Client: My target is a periplasmic protein, or possibly one domain of it, with this sequence: MAAARVAFEANVDGREVWCSVSLDALNDHFGNNGTSSHDLLSAFEGGRVQIEEAARRALERNHGQSVELETNDFKTSRSM

My starting binder is this nanobody: QVQLQESGGGLVQAGGSLRLSCAASGSRSDDYDPGWYRQAPGKQRELVAVIGRRFTLQADSVKGRFTISRDNAKNTVYLQMDSLRPEDTAVYYCNADPSSDELPDYWGQGTQVTVSS

Predicted structure:
Amino acid sequence: MAAARVAFEANVDGREVWCSVSLDALNDHFGNNGTSSHDLLSAFEGGRVQIEEAARRALERNHGQSVELETNDFKTSRSM
Amino acid sequence: QVQLQESGGGLVQAGGSLRLSCAASGSRSDDYDPGWYRQAPGKQRELVAVIGRRFTLQADSVKGRFTISRDNAKNTVYLQMDSLRPEDTAVYYCNADPSSDELPDYWGQGTQVTVSS
Repeated sequence: MAAARVAFEANVDGREVWCSVSLDALNDHFGNNGTSSHDLLSAFEGGRVQIEEAARRALERNHGQSVELETNDFKTSRSM
Repeated sequence: QVQLQESGGGLVQAGGSLRLSCAASGSRSDDYDPGWYRQAPGKQRELVAVIGRRFTLQADSVKGRFTISRDNAKNTVYLQMDSLRPEDTAVYYCNADPSSDELPDYWGQGTQVTVSS
């Protein structure tokens, strides 16, 4: 499977933001297979709560700039 | 129900640019997300980019070099290809991808892009 990124419109604290999620993160954490619109949207909707929570944290860290989520944004960090 | 016609392919030097167009005719619907795929000889067709109403998708291999856009008034989607490399040589296909798994995909006939070194 080719490496890719998907950007979705997410709701974070009442505002709409474009949230970029790697295809690997969608596959690993949210059950996506492939690149079809139906599968991508289904994986996003199934993981919406987790994705929007990760997006909220990323926006706080980036001062409202951009949200680019990777596989590790959905796991407990190994380091403190 | 949907017919797709690609244009804009051709021969270009490495480092150059091309703009592909995909004109859609027939039913225009929010049920379809347009995109571009490519296939080099002897290889499987691979994703390039999709510009949907609710998402965008882009292959990492073209990040920063290719830009997908759409003009709804002309019912046309574009792929701007900059910083072209010989490995971008392929037939480029326009695709209309349904948001429902009950609908078929529609594909254009393809346009050849050849990048010389």

Where does it sit?

Consultant: On a site combining the target's strand around R5 to A7 with its helix around S37 to R48. Both chains are numbered sequentially, without antibody numbering. Every structure here is predicted, and every binding verdict is computed from those structures rather than measured.

Client: Each mutant edits the current lead, initially the starting nanobody. By your best estimate, does L57F strengthen, weaken or preserve binding?

Consultant: It greatly weakens it, by this estimate. The binder's L57, in CDR2, rests against target V6 and T35. With phenylalanine, no reliable complex emerges, perhaps because the ring fits poorly there.

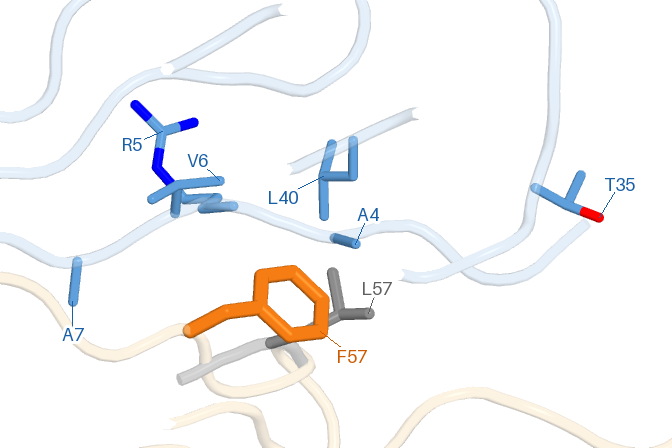
L57F near target V6, T35 and L40, with the old side chain gray, the new one orange and target residues blue. In every panel, a dashed line is a polar contact in that particular model; the discussion ignores those that don't recur across predictions.

Client: After S99Q, does the nanobody bind more or less avidly?

Consultant: Less avidly, the prediction suggests. This CDR3 serine only grazes target S37 and H38, and glutamine grazes H38 alone. Elsewhere, binder D33 and F55 lose contacts with target S37, and binder L57 leaves target V6, so the cost may be indirect.

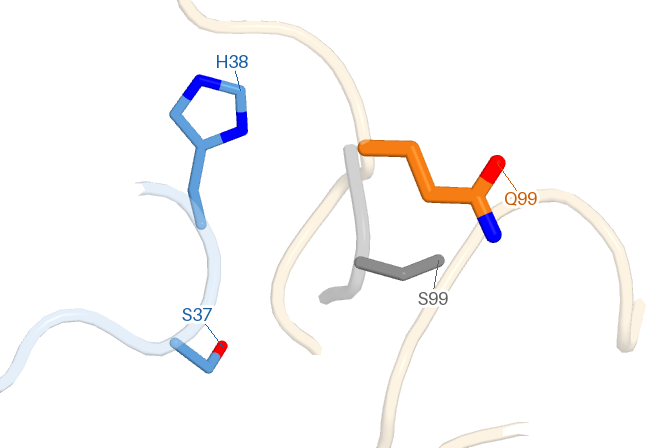
S99Q beside target S37 and H38.

Client: Is R54Y/T56I worth pursuing?

Consultant: Not for binding, which is predicted to stay about level. In CDR2, R54 lies against target L41 and forms a salt bridge with E45, but also sits near the like-charged R48. Tyrosine makes only faint contacts, so losing attraction and repulsion together may balance out. Binder position 56 keeps its backbone hydrogen bond to target A7.

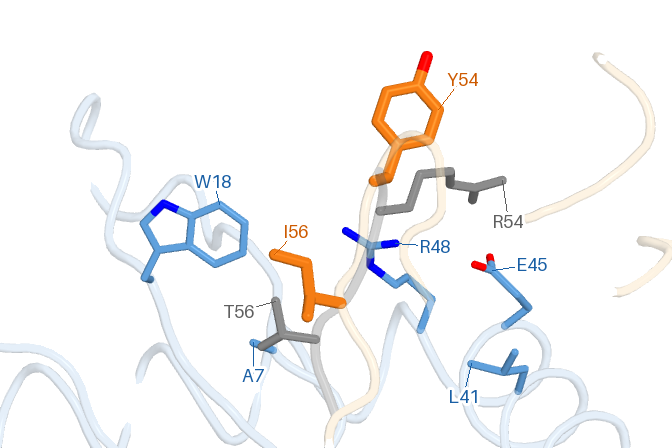
R54Y/T56I with target A7, L41, E45 and R48.

Client: Does S99H improve complementarity?

Consultant: No, modelled binding worsens. Histidine skims target S37 and H38 much as serine does, while binder F55 and L57 lose their packing on target F8 and V6, respectively. Again, a larger residue here seems to unsettle CDR2 without adding a useful contact.

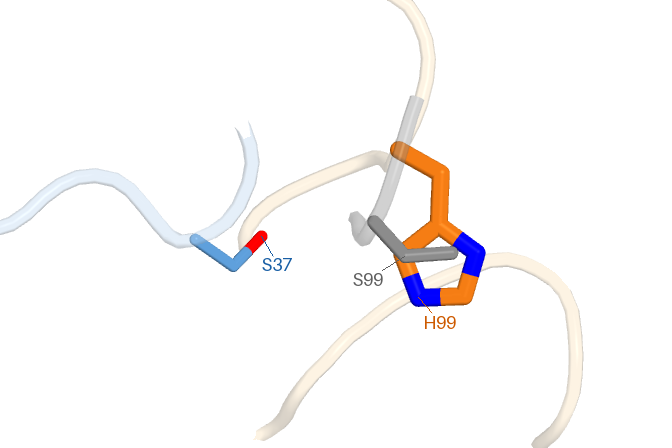
S99H beside target S37.

Client: Does the nanobody bind better with D97E/P98L?

Consultant: No, worse in the prediction. In CDR3, D97 hydrogen-bonds to target S37, including its backbone. Glutamate keeps those bonds and reaches the H38 backbone too, while leucine, like proline, hardly engages. Binder D33 and F55 lose contacts with target S37, but neither edit can be singled out.

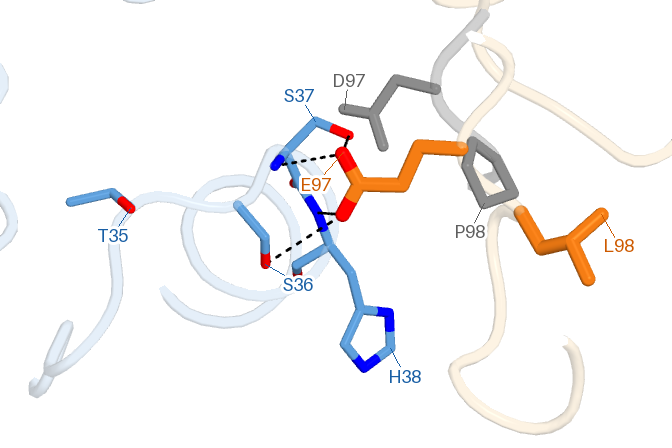
D97E/P98L near target S37 and H38.

Client: Is R54V/L57Q likely to be harmful?

Consultant: Yes, it is predicted to be very harmful. The model finds no dependable arrangement. Valine cannot form the salt bridge to target E45, and glutamine puts a polar group where leucine meets target V6. Either could contribute.

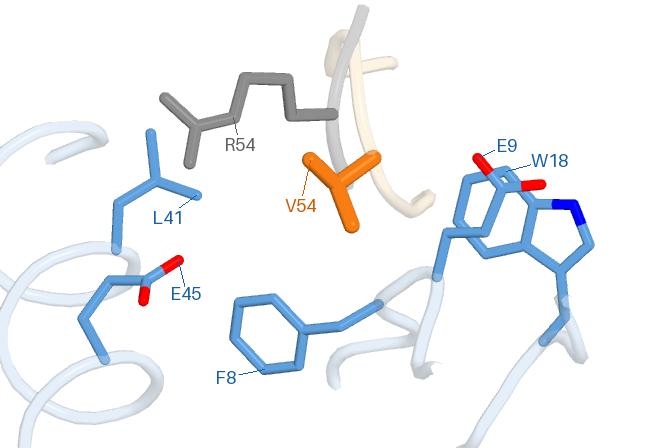
R54V laid onto the earlier design's pose, near target F8, L41 and E45.

Client: What is your estimate for Q58I?

Consultant: Much weaker predicted binding. The binder's Q58, in CDR2, pairs backbone to backbone with target R5, and the mutant has no trustworthy placement. Isoleucine could in principle make the same bond, so the contacts leave this unexplained.

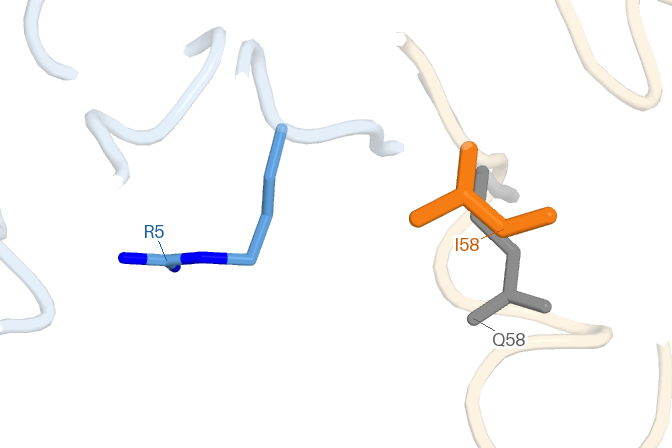
Q58I beside target R5.

Client: After R54F/D97S, is binding more or less avid?

Consultant: Far less avid, as modelled, with no convincing complex. The edits remove the charge that pairs with target E45 and shorten the side chain that bonds to target S37. Since another aromatic at 54 is tolerated in R54Y/T56I, the lost salt bridge is probably not the whole explanation.

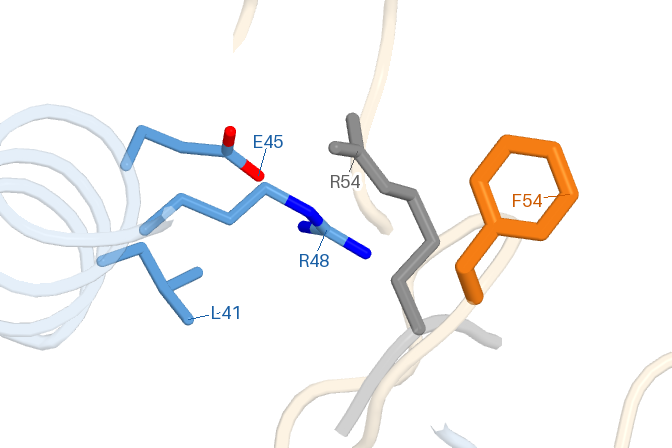
R54F near target L41, E45 and R48.

Client: Is the D101T mutant worth pursuing?

Consultant: Not for binding; the prediction is essentially unchanged. Both residues lean on target H38 from CDR3, suggesting that this contact needs no negative charge.

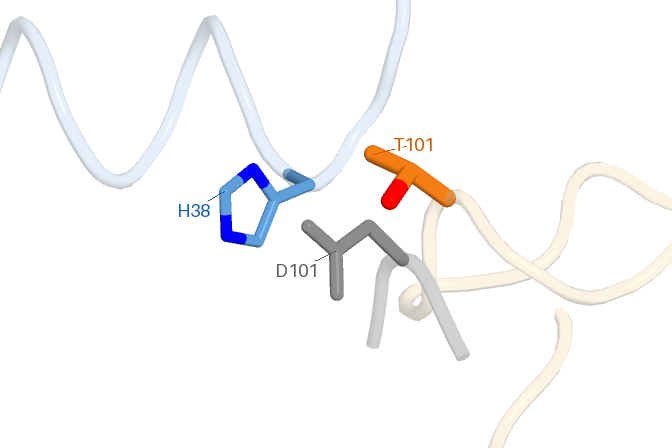
D101T beside target H38.

Client: Does D33Q make the interface more complementary?

Consultant: No, computed binding worsens sharply. The CDR1 aspartate hydrogen-bonds to target S37, whereas the longer glutamine merely brushes L41. Binder F55 also shifts from target F8 and S37 toward F44, so the damage may extend beyond one bond.

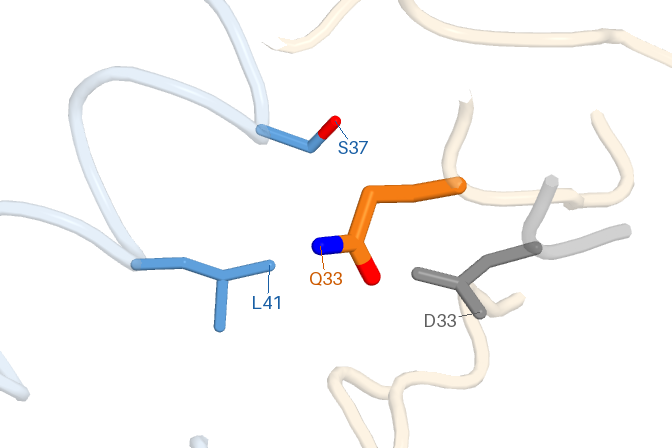
D33Q near target S37 and L41.

Client: Does it bind better with F55R/T56I?

Consultant: Yes, better by prediction, and this becomes the current lead. In CDR2, F55 packs against target V6, F8, S37, L40 and L41. Arginine lies along V6, L41 and F44 and adds a salt bridge to E45, despite nearby R48. Its long hydrocarbon stem and charged tip plausibly suit a greasy patch bordered by an acid. Binder I56 keeps the backbone bond to target A7.

Meanwhile, target S37 gains a hydrogen bond from the binder's framework Y37 and loses those from binder D33 and D97. Arginine looks the likelier contributor, but neither edit appears alone.

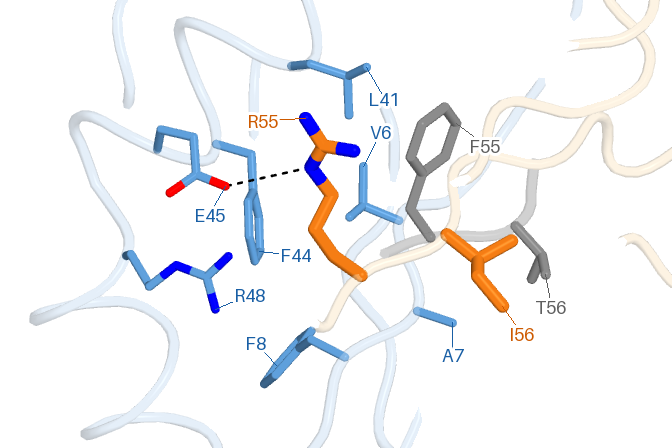
F55R/T56I with target V6, A7, L41, F44, E45 and R48.

Client: Is L57I/S100T likely to hurt?

Consultant: Yes, severely, according to the model. In the current lead, L57 nestles among target V6, S37, L40 and L41. Isoleucine loses V6, and the binder's Y37 loses its bond to target S37. In CDR3, threonine just brushes target H38, where serine has no lasting contact. Side-chain branching at 57 may matter, though the second edit clouds that inference.

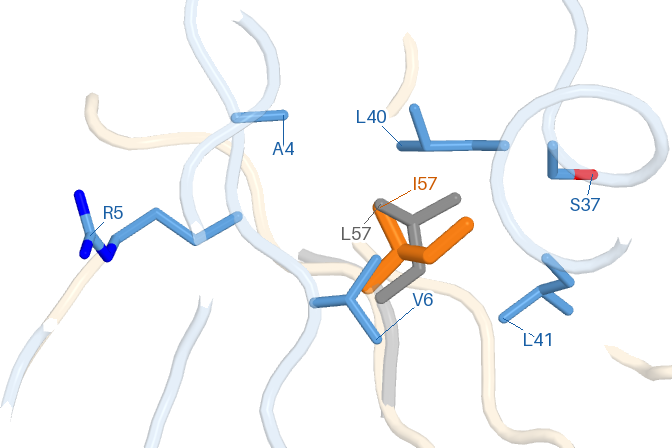
L57I among target V6, S37, L40 and L41.

Client: Would you estimate that A59L strengthens, weakens or preserves binding?

Consultant: It weakens it, by this estimate. At the end of CDR2, alanine lightly touches target A3 and A4. Leucine packs against A2 instead, and binder D60 gains contact with target R5. These added contacts don't explain the decline.

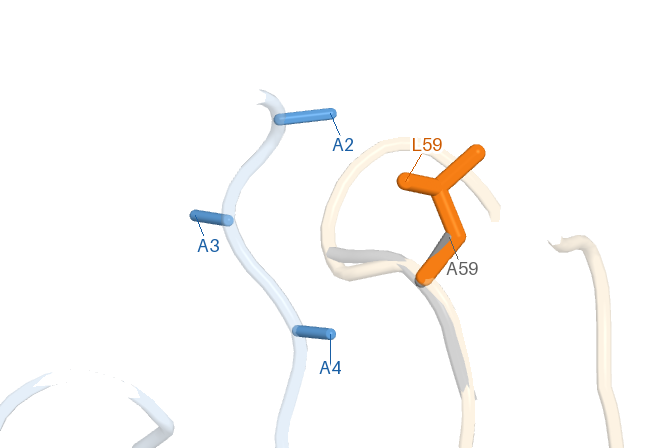
A59L beside target A2, A3 and A4.

Client: More or less avid after R55L/Q58L?

Consultant: Much less avid, the prediction indicates. Leucine at 55 still covers target V6, L41 and F44 and adds F8, but cannot pair with E45. Position 58 keeps its backbone bond to target R5, while binder L57 slips off target V6 and L41. The lost charge may matter, though Q58I also fares badly, so either edit could be responsible.

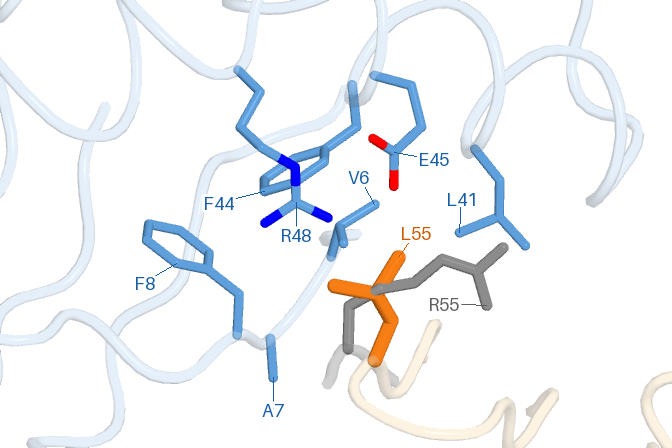
R55L with target V6, F8, L41, F44 and E45.

Client: Is L57W worth taking further?

Consultant: No, it is predicted to bind far worse, and no credible complex forms. Tryptophan is probably too bulky for leucine's place between target V6 and the helix.

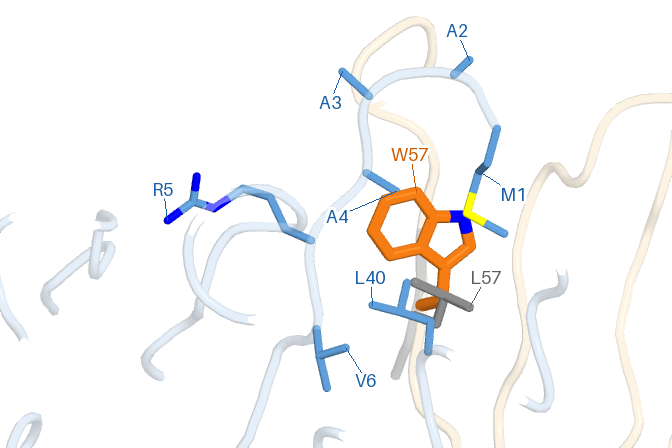
L57W laid onto the earlier design's pose, near target A4, V6 and L40.

Client: Does L57A/S99D improve the fit?

Consultant: No, predicted binding drops steeply. Alanine only skims target V6, L40 and L41, which leucine packs against, and binder R55 also loses V6. Aspartate at 99 remains marginal to target H38. An underfilled hydrophobic space is a plausible cause, although other edits at 99 also carry a cost.

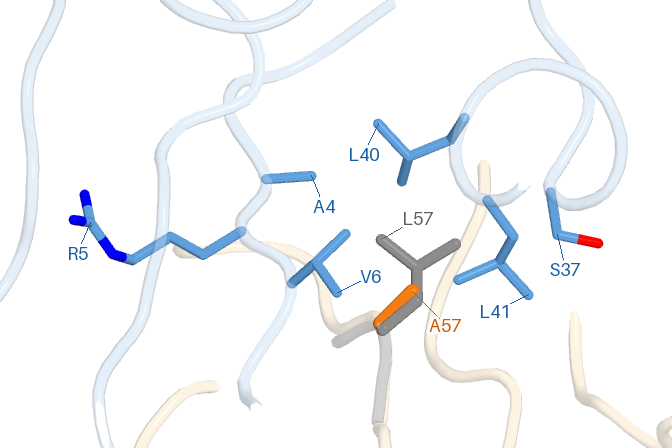
L57A among target V6, S37, L40 and L41.

Client: Is binding better with L57G/P98S?

Consultant: No, the model has it far worse and cannot place the binder reliably. Glycine removes the side chain that meets target V6, L40 and L41. Serine replaces a proline whose backbone bonds to target H38, and may loosen CDR3. Their effects cannot be separated.

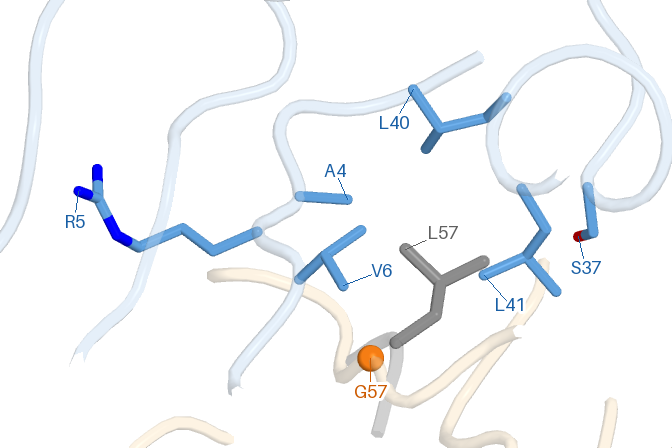
L57G laid onto the earlier design's pose, near target V6, L40 and L41.

Client: Is L57K likely to do harm?

Consultant: Yes, a large loss is expected, with no well-defined complex. Lysine would bring a charge among target V6, L40 and L41, where shedding its surrounding water is probably costly.

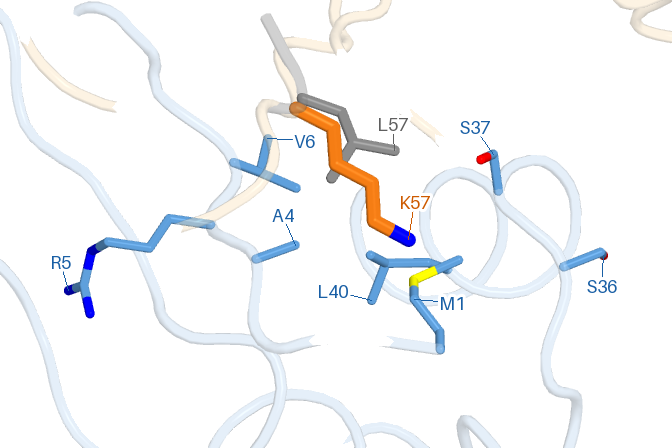
L57K laid onto the earlier design's pose, near target V6, S37 and L40.

Client: By your estimate, does D97L strengthen, weaken or preserve binding?

Consultant: It strengthens it, by this estimate, and the edit is kept. In the current lead, D97 only grazes target H38, whereas leucine packs against both S37 and H38. Replacing an underused charge with a nonpolar surface plausibly helps. Binder D101 trades its hydrogen bond to target H38 for packing, and binder L57 loses target V6, so that contact is apparently not essential.

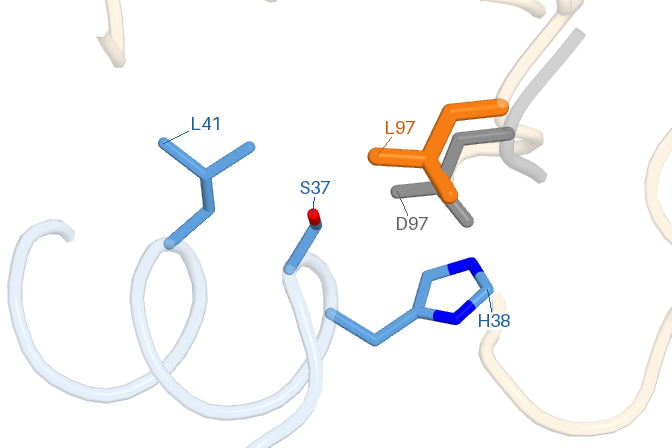
D97L beside target S37, H38 and L41.

Client: Which design comes out best overall?

Consultant: F55R/T56I/D97L, which has a confidently modelled interface and far better predicted binding than the start: QVQLQESGGGLVQAGGSLRLSCAASGSRSDDYDPGWYRQAPGKQRELVAVIGRRRILQADSVKGRFTISRDNAKNTVYLQMDSLRPEDTAVYYCNALPSSDELPDYWGQGTQVTVSS

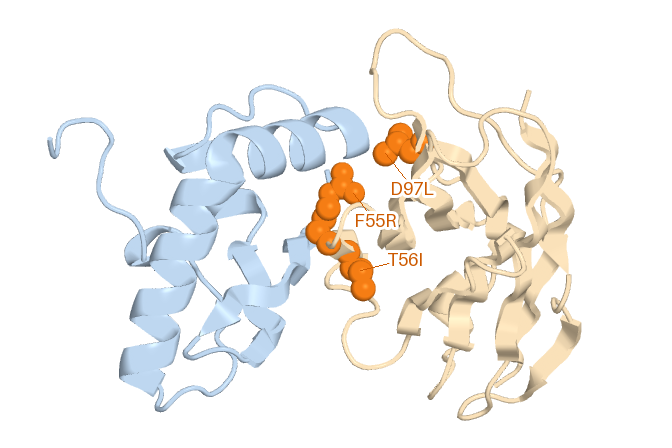
The whole final complex, with the target pale blue, the binder pale orange and the side chains that differ from the start as orange spheres.

Client: So what does this target want from a binder?

Consultant: The predictions favor a backbone that pairs with the target's strand, with binder positions 56, 58 and 60 bonding to target A7, R5 and A3. Against the helix, they favor arginine at 55, accompanied by I56, to cover target L41 and F44 and reach E45. They also favor leucine at 57 against target S37, L40 and L41, and leucine at 97 against S37 and H38. The binder's Y37 supplies a hydrogen bond to target S37.

Binder L57 looks especially demanding, since every mutant replacing it fares far worse, whether the substitute is larger, smaller, differently branched or charged. The predictions also favor keeping binder D33, Q58 and the small residues at 59 and 99, while position 101 accepts either aspartate or threonine.